A nanobody against C-X-C motif chemokine 3-like from cartilaginous fishes

The nanobody covered a surface of C-X-C motif chemokine 3-like, from Chondrichthyes, where an extended loop and a short helical stretch met neighboring strands. Isoleucine, phenylalanine and methionine formed a nonpolar patch there, bordered by lysines and arginines. All structures and outcomes described here were computed, with no affinity measurement behind them.

Target sequence: MNCKLQIATLLALILVCAHFPEASAVPRCLCLNFIERVPKKFVKDFLIIPKSSHCTKTQIILTISKGSRVMEACLNSELDQGMELITCWNRINHDIGRKEECIRPRRTRTPK

Starting nanobody, numbered sequentially rather than by an antibody scheme: EVQLVESGGGLVQPGGSLRLSCAASRFHILFHDMYWVRQAPGKGLEWVSEIEPEDDEAKYPDSVKGRFTISRDNAKNTLYLQMNSLRPEDTAVYYCAASRGYVPGPPSLSNIAYRGQGTLVTVSS

Here is the predicted structure of the unmutated complex.
């Protein structure tokens, strides 16, 4: 491939520059803000979204409730609670039927 | 962008009352430790109230206990501080503040991640 006729090369460079997505147009992570910790009793469900070309961080979206209020919040995946949840999710091989093991481990255990 | 905007400060006589408000944007205060802190002229920051998300327990230092009451309105995403029996030494800029979530343990300035611009309270004759 000829690397460029003079005119064709300039047009290709202009088009490539004109078609580069602006930083603001590049798809971003779904999570914009993170909560570091949530009381476990309020966690109802979680969704873990692995890294991708559009988001280089693992995302944890919690469904949380307190009283009659139900909402979603992004949990920091790089702190203790988030890492514990990811570890559990991996341990159960991403089995949706076993999510409750990660949300509500049976009773707080005293270390044995 | 997380924002905290305080209002309700002003000039009040000793023994008077004021109610401060703090409107929060881009996070839900229901799940965060929320604080009121103050800075008197020439002094450092001092926390004067905390409300935590798990049980909505409020805490106060002895200097304001019984006179100040923290509360929140989850529908308006707004934090309040009711200040009664105000004294000249309560004169300060009051800031609404938040941690990055639930932080177990006693109130601490080191838990604060977000703070508003403040509202001035002047207590004088």
């Amino acid at each position: 491939m000829n690397c460029k006729l003079q005119i064709a090369t300039l047009l290709a460079l202009i088009l490539v520059c004109a078609h580069f997505p602006e930083a603001s147009a590049v798809p971003r992570c779904l999570c914009l803000n993170f909560i570091e910790r949530v009381p476990k009793k309020f966690v109802k469900d979680f969704l873990i979204i692995p890294k991708s070309s559009h988001c280089t961080k693992t995302q944890i979206i919690l469904t949380i409730s307190k009283g009659s209020r139900v909402m979603e919040a992004c949990l920091n995946s790089e702190l203790d609670q988030g890492m514990e949840l990811i570890t559990c999710w991996n341990r159960i091989n991403h089995d949706i039927g076993r999510k409750e093991e990660c949300i509500r481990p049976r009773r707080t255990r005293t270390p044995k | 962008e997380v924002q905290l905007v305080e209002s309700g400060g002003g000039l009040v006589q000793p023994g008077g009352s004021l109610r401060l408000s703090c409107a929060a944007s881009r996070f839900h205060i229901l799940f965060h430790d929320m604080y009121w802190v103050r800075q008197a002229p020439g002094k450092g920051l001092e926390w004067v109230s905390e409300i935590e998300p798990e049980d909505d327990e409020a805490k106060y230092p002895d200097s304001v206990k019984g006179r100040f009451t923290i509360s929140r309105d989850n529908a308006k995403n707004t934090l309040y501080l009711q200040m009664n029996s105000l004294r000249p030494e309560d004169t300060a800029v009051y800031y609404c503040a938040a941690s990055r979530g639930y932080v177990p343990g006693p109130p601490s300035l080191s838990n604060i991640a977000y703070r508003g611009q403040g509202t001035l309270v002047t207590v004088s004759s």

In the starting model, binder CDR1 lay over the nonpolar patch, acidic CDR2 residues paired with target Lys41 and Lys66, and the CDR3 backbone hydrogen-bonded to that of target Glu36 and Arg37. Every change was made in the binder, and each variant was compared with its parent, the best design up to that point.

Phe31Glu + Arg100Tyr + Gly101Tyr was predicted to be damaging, and no reliable binding pose emerged. In the parent, Phe31 of CDR1 had rested against target Phe42, Ile64, Lys66 and Met71, while Arg100 of CDR3 formed a salt bridge with target Glu36. Burying a carboxylate in the nonpolar patch was a plausible cost, though inseparable from that of the two tyrosines.

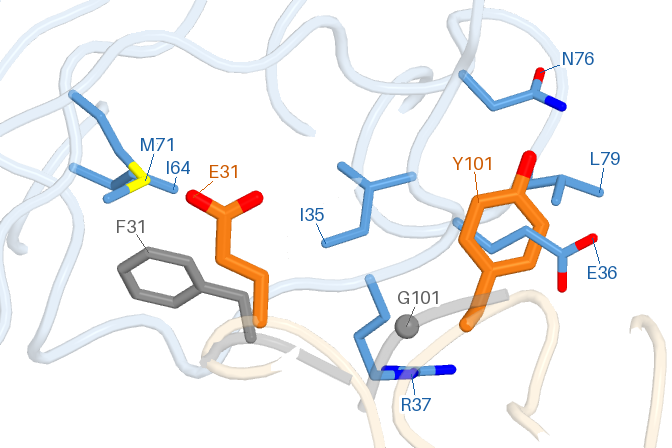
Phe31Glu and Gly101Tyr overlaid on the parent's pose near target Ile35, Arg37, Ile64 and Met71, with old side chains gray, new ones orange and target residues blue. Each close-up shows one of several predicted models, with close polar atoms joined by dashes; only those that persist from model to model count as bonds in the text.

Leu30Glu scored below the parent. The CDR1 leucine had leaned on target Lys66, and the variant could not be placed with confidence. Although glutamate complements lysine in charge, the nonpolar contact may have mattered more in this parent.

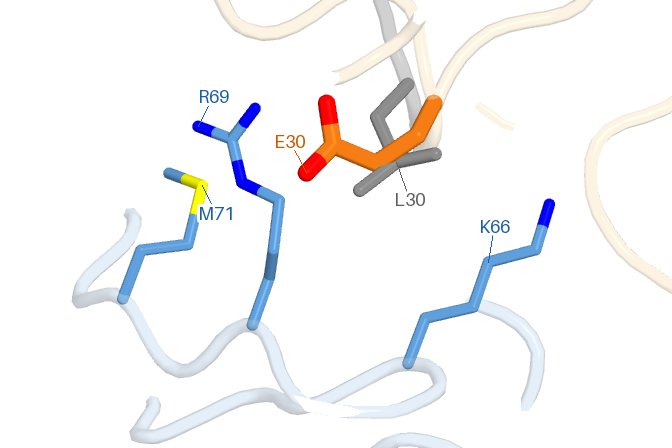
Leu30Glu beside target Lys66, Arg69 and Met71.

Asp56Gly brought a predicted loss. It removed the CDR2 carboxylate that had paired with target Lys66, leaving the pose uncertain. Both the missing salt bridge and a more flexible loop could have contributed.

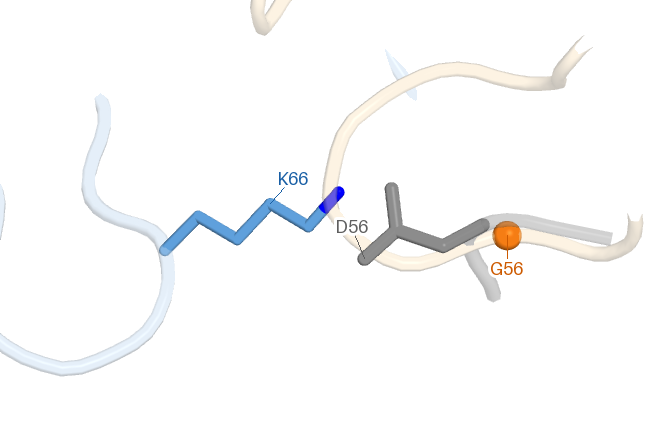
Asp56Gly overlaid on the parent's pose near target Lys66.

Phe31Trp + Pro53Arg + Asp56Thr scored below the parent and gave no dependable complex. It enlarged the ring on the nonpolar patch, removed the charge partner of target Lys66, and put arginine at a CDR2 position whose backbone had bonded to that lysine. Crowding and charge repulsion were both possible causes.

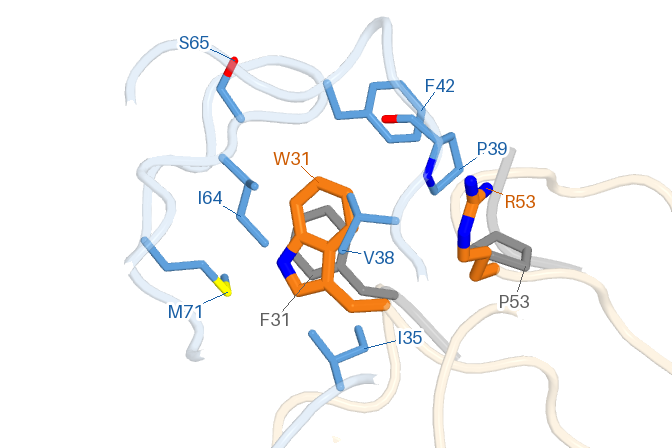
Phe31Trp and Pro53Arg overlaid on the parent's pose among target Ile35, Pro39, Phe42, Ile64 and Met71.

For Leu30Tyr + Glu54Trp + Asp55Tyr, the prediction was a loss, with no settled pose. Binder Leu30 had touched target Lys66, and binder Glu54 had met target Pro39 and formed a salt bridge with Lys41; binder Asp55 had no steady partner. Exchanging two acids for large rings probably suited this basic edge poorly.

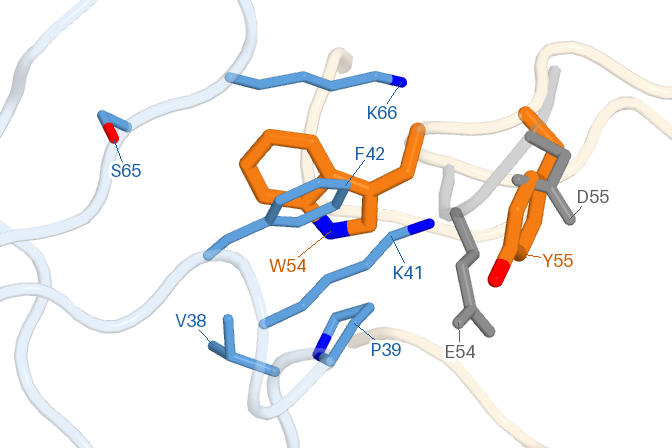
Glu54Trp and Asp55Tyr overlaid on the parent's pose near target Pro39, Lys41, Phe42 and Lys66.

Leu30Ile + Asp56Asn + Gly101Ala was predicted to be damaging, and the binder's placement became unreliable. Though conservative, the changes reshaped one contact with target Lys66, neutralized another, and added a methyl group where glycine had grazed target Ile35 and Arg37. The missing charge fitted the Asp56Gly result but was not isolated here.

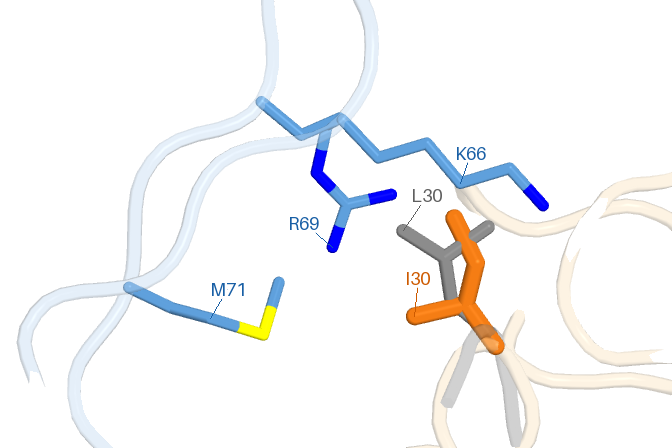
Leu30Ile overlaid on the parent's pose near target Lys66, Arg69 and Met71.

Glu54Asp scored below the parent, without a trustworthy pose. Aspartate kept the charge but was one methylene shorter, suggesting that reach toward target Pro39 and Lys41 mattered at this position.

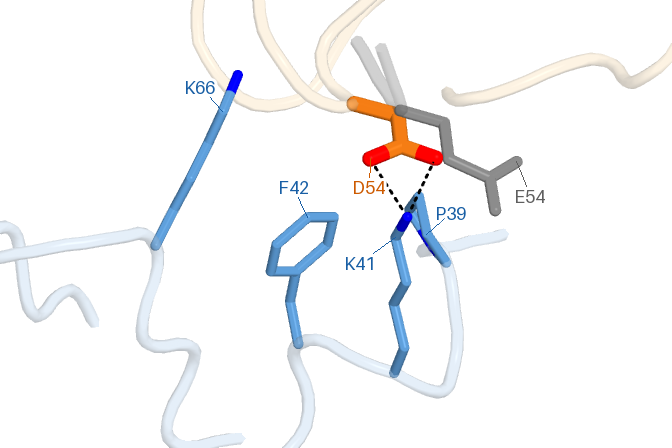
Glu54Asp beside target Pro39, Lys41, Phe42 and Lys66.

Ala113Gly produced a large predicted gain and became the parent. Neither residue at this CDR3 position made steady contact with the target. Elsewhere, binder Phe31 gained contact with target Ser65 and binder Tyr102 with target Val38, while the salt bridges of binder Glu54 and Arg100 disappeared. These shifts did not explain the gain; glycine may have let CDR3 adopt a more suitable conformation.

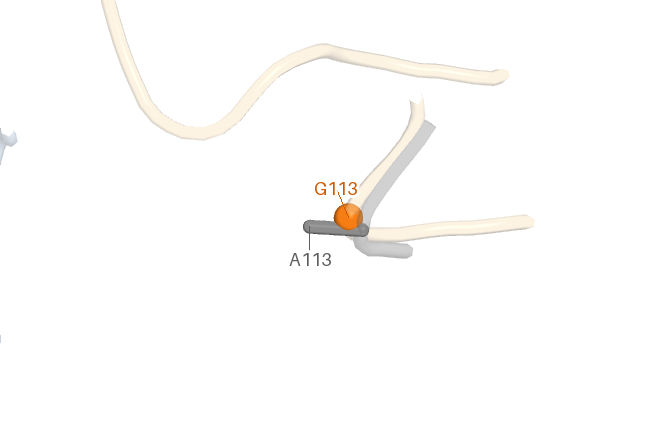
Ala113Gly, with no target residue close enough to be drawn.

Arg26Gln + Glu54Gln + Tyr102Ile scored far below the new parent and lacked a convincing pose. Binder Arg26 had no steady partner, but Glu54 had engaged target Pro39 and Lys41, and binder Tyr102 had lain along target Arg37, Val38 and Pro39. Losing either the broad aromatic face or the negative charge could have been responsible.

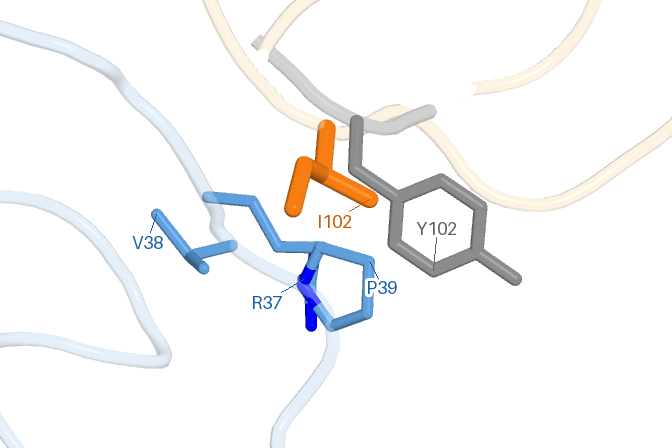
Tyr102Ile overlaid on the parent's pose along target Arg37, Val38 and Pro39.

Phe31Ile was predicted to be strongly advantageous and was carried forward. Isoleucine kept the contacts with target Ile64 and Met71, gave up Phe42, Ser65 and Lys66, and reached Ile35. Neighboring binder Leu30 gained a backbone hydrogen bond to target Lys66 and contact with Met71. The smaller aliphatic side chain apparently let CDR1 settle more closely onto the patch.

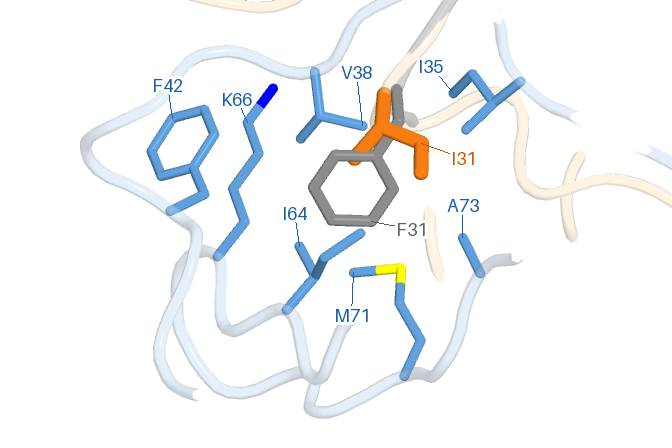
Phe31Ile among target Ile35, Phe42, Ile64, Lys66 and Met71.

A large predicted loss followed His28Leu + Pro53Met + Tyr102Asp, for which no reliable complex was found. Binder His28 had touched target Met71, and binder Pro53 had met target Pro39 while bonding to Lys66. Aspartate at binder position 102 could hardly cover the target loop as tyrosine had, although any of the changes might have contributed.

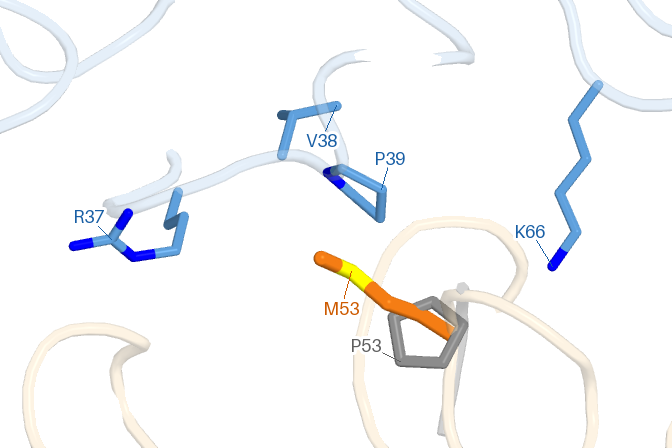
Pro53Met overlaid on the parent's pose near target Arg37, Val38, Pro39 and Lys66.

Ile31Leu was predicted to be tolerated, scoring about level with the parent, which was retained. Leucine contacted the same target residues, Ile35, Ile64 and Met71, so the patch seemed indifferent to where a side chain of this size branched.

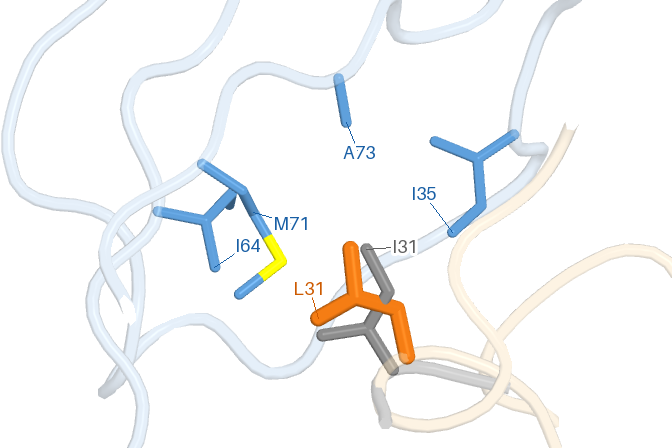
Ile31Leu against target Ile35, Ile64, Met71 and Ala73.

Arg100Leu was predicted to be severely damaging and left the pose unresolved. Arginine had lain against target Glu36, with a hydrogen bond between their backbones. Its salt bridge was already absent in this parent, but a long, positive side chain probably still suited that acidic neighbor better than a branched hydrocarbon.

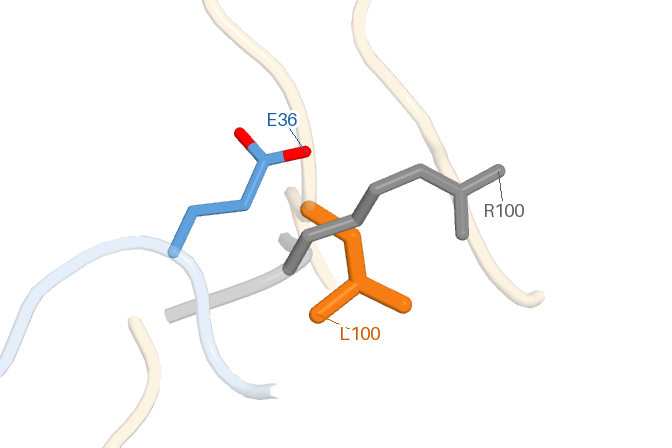
Arg100Leu overlaid on the parent's pose beside target Glu36.

Leu30Glu + Ile31Leu + Asp33Asn scored above the parent and replaced it. Binder Glu30 no longer rested on target Lys66, but kept the backbone bond to it and the contacts with Arg69 and Met71, and added a salt bridge to Arg69. Binder framework residue Asn74 also came to lie against that arginine. Binder Leu31 preserved the existing contacts, and binder position 33 still had no steady partner. The salt bridge was an attractive explanation, yet Leu30Glu alone had scored below the starting design. Its value may have depended on the intervening changes, or Asp33Asn may have helped indirectly.

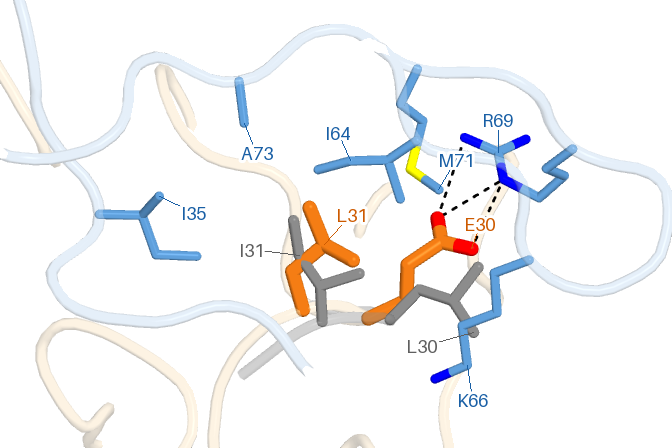
Ile31Leu and Leu30Glu near target Ile35, Ile64, Lys66, Arg69 and Met71.

His28Leu + Pro53Ile + Tyr114Phe scored far below this parent. Binder Leu28 still touched target Met71 but lacked histidine's hydrogen bond to the backbone of target Glu72. Binder Ile53 added contacts with target Pro39 and Phe42, while target Lys41 lost its hydrogen bond to the backbone of binder Glu54 and its salt bridge with Asp55. A glancing contact between binder position 114 and target Phe34 also vanished. The extra nonpolar contact apparently did not repay the polar losses.

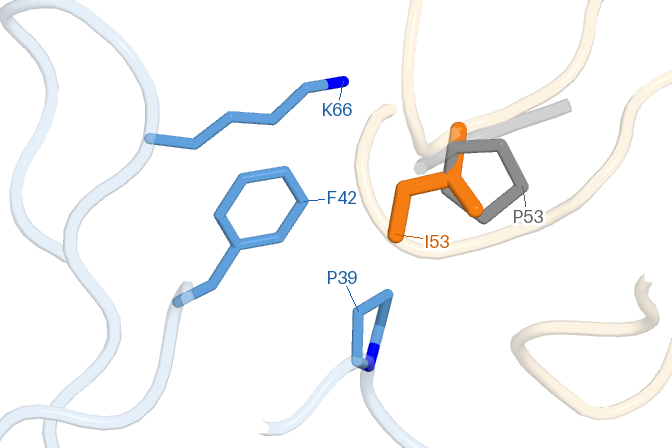
Pro53Ile beside target Pro39, Phe42 and Lys66.

Arg100Asn gave a predicted loss. Asparagine kept the contact and backbone bond with target Glu36 and added a hydrogen bond to the backbone of Phe34, while binder Glu30 came against target Lys66. However, binder His28 lost its bond to target Glu72, and binder Asn74 its contact with target Arg69. The new local bond may have come at the price of a shifted interface.

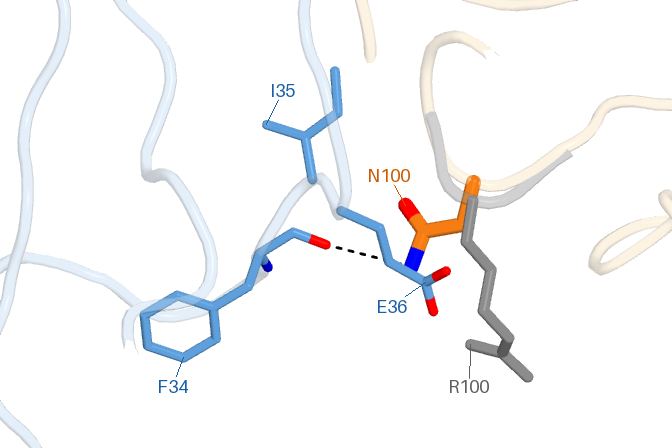
Arg100Asn beside target Phe34, Ile35 and Glu36.

With Arg26Leu + Leu31Ile + Pro53Leu, the predicted loss was large. Binder position 26 still only brushed target Asn33. Binder Leu53 reached target Pro39 and Phe42, binder Pro104 met target Arg37, and binder Glu54 traded its backbone bond to target Lys41 for a salt bridge. Meanwhile, binder residues 31 and 32 both left target Ile35, and binder His28 lost its bond to target Glu72. Since isoleucine and leucine had scored alike at position 31, bulk at position 53 was a likelier cause, though never tested alone.

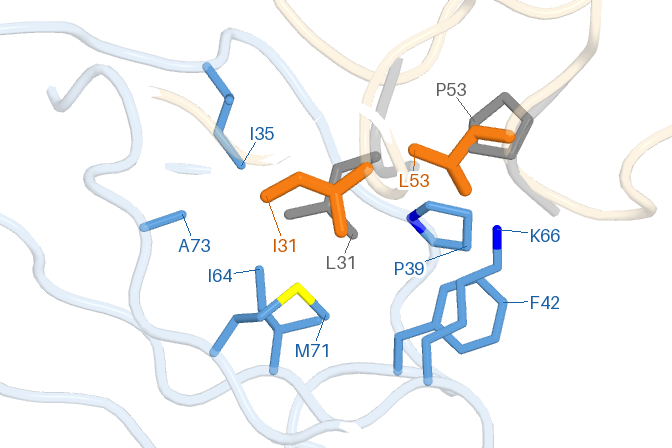
Leu31Ile and Pro53Leu among target Ile35, Pro39, Phe42, Ile64 and Met71.

His28Tyr + Arg100His + Gly101Leu was predicted to be highly damaging, and no credible pose remained. It replaced the histidine that engaged target Met71 and Glu72, the arginine beside Glu36, and the glycine that skimmed Ile35 through Arg37. Leucine may have crowded the paired backbones, but the three effects could not be separated.

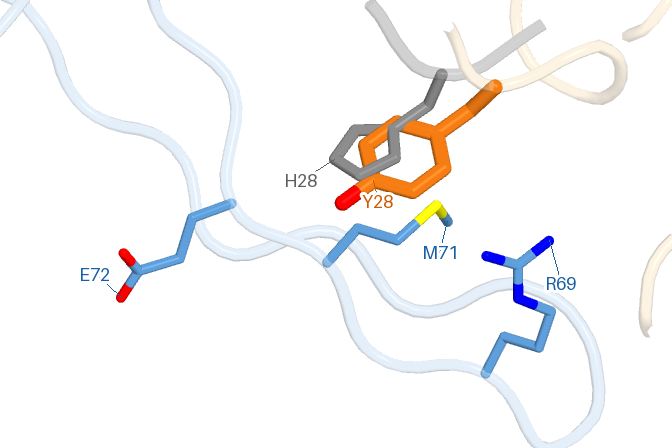
His28Tyr near target Arg69, Met71 and Glu72.

The best design overall carried Leu30Glu + Phe31Leu + Asp33Asn + Ala113Gly. It scored far above the start, and its interface was predicted with confidence.

Final sequence: EVQLVESGGGLVQPGGSLRLSCAASRFHIELHNMYWVRQAPGKGLEWVSEIEPEDDEAKYPDSVKGRFTISRDNAKNTLYLQMNSLRPEDTAVYYCAASRGYVPGPPSLSNIGYRGQGTLVTVSS

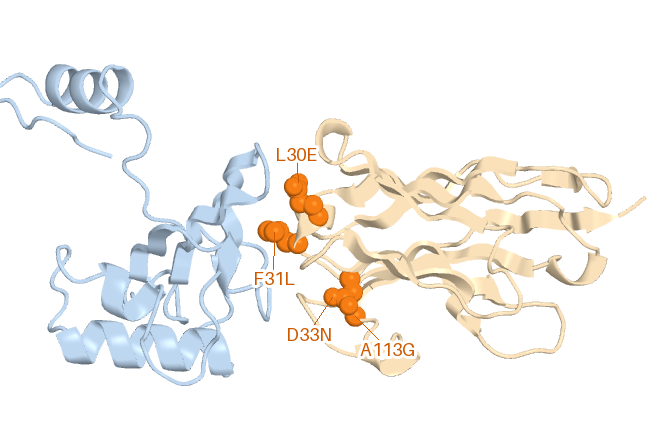
The final complex, with the target pale blue, the binder pale orange and side chains that differ from the start as orange spheres.

The predictions favored a binder with leucine or isoleucine at position 31, against target Ile35, Ile64 and Met71, surrounded by polar partners for the basic rim. In the best model, binder Glu30, Asp55 and Asp56 paired with target Arg69, Lys41 and Lys66 respectively, although Glu30 was favored only alongside other changes. Binder His28 bonded to the backbone of target Glu72, and binder Glu54 met target Pro39 and Lys41. In CDR3, the predictions preferred a long, basic Arg100 and an aromatic Tyr102 paired with the target loop's backbone, and glycine at position 113 away from the interface. They disfavored removing the acid at binder position 56, shortening Glu54, replacing Arg100 or keeping phenylalanine at position 31. On the weaker evidence of combined changes, they also argued against a charge at position 31 and larger side chains in place of Pro53 or Gly101.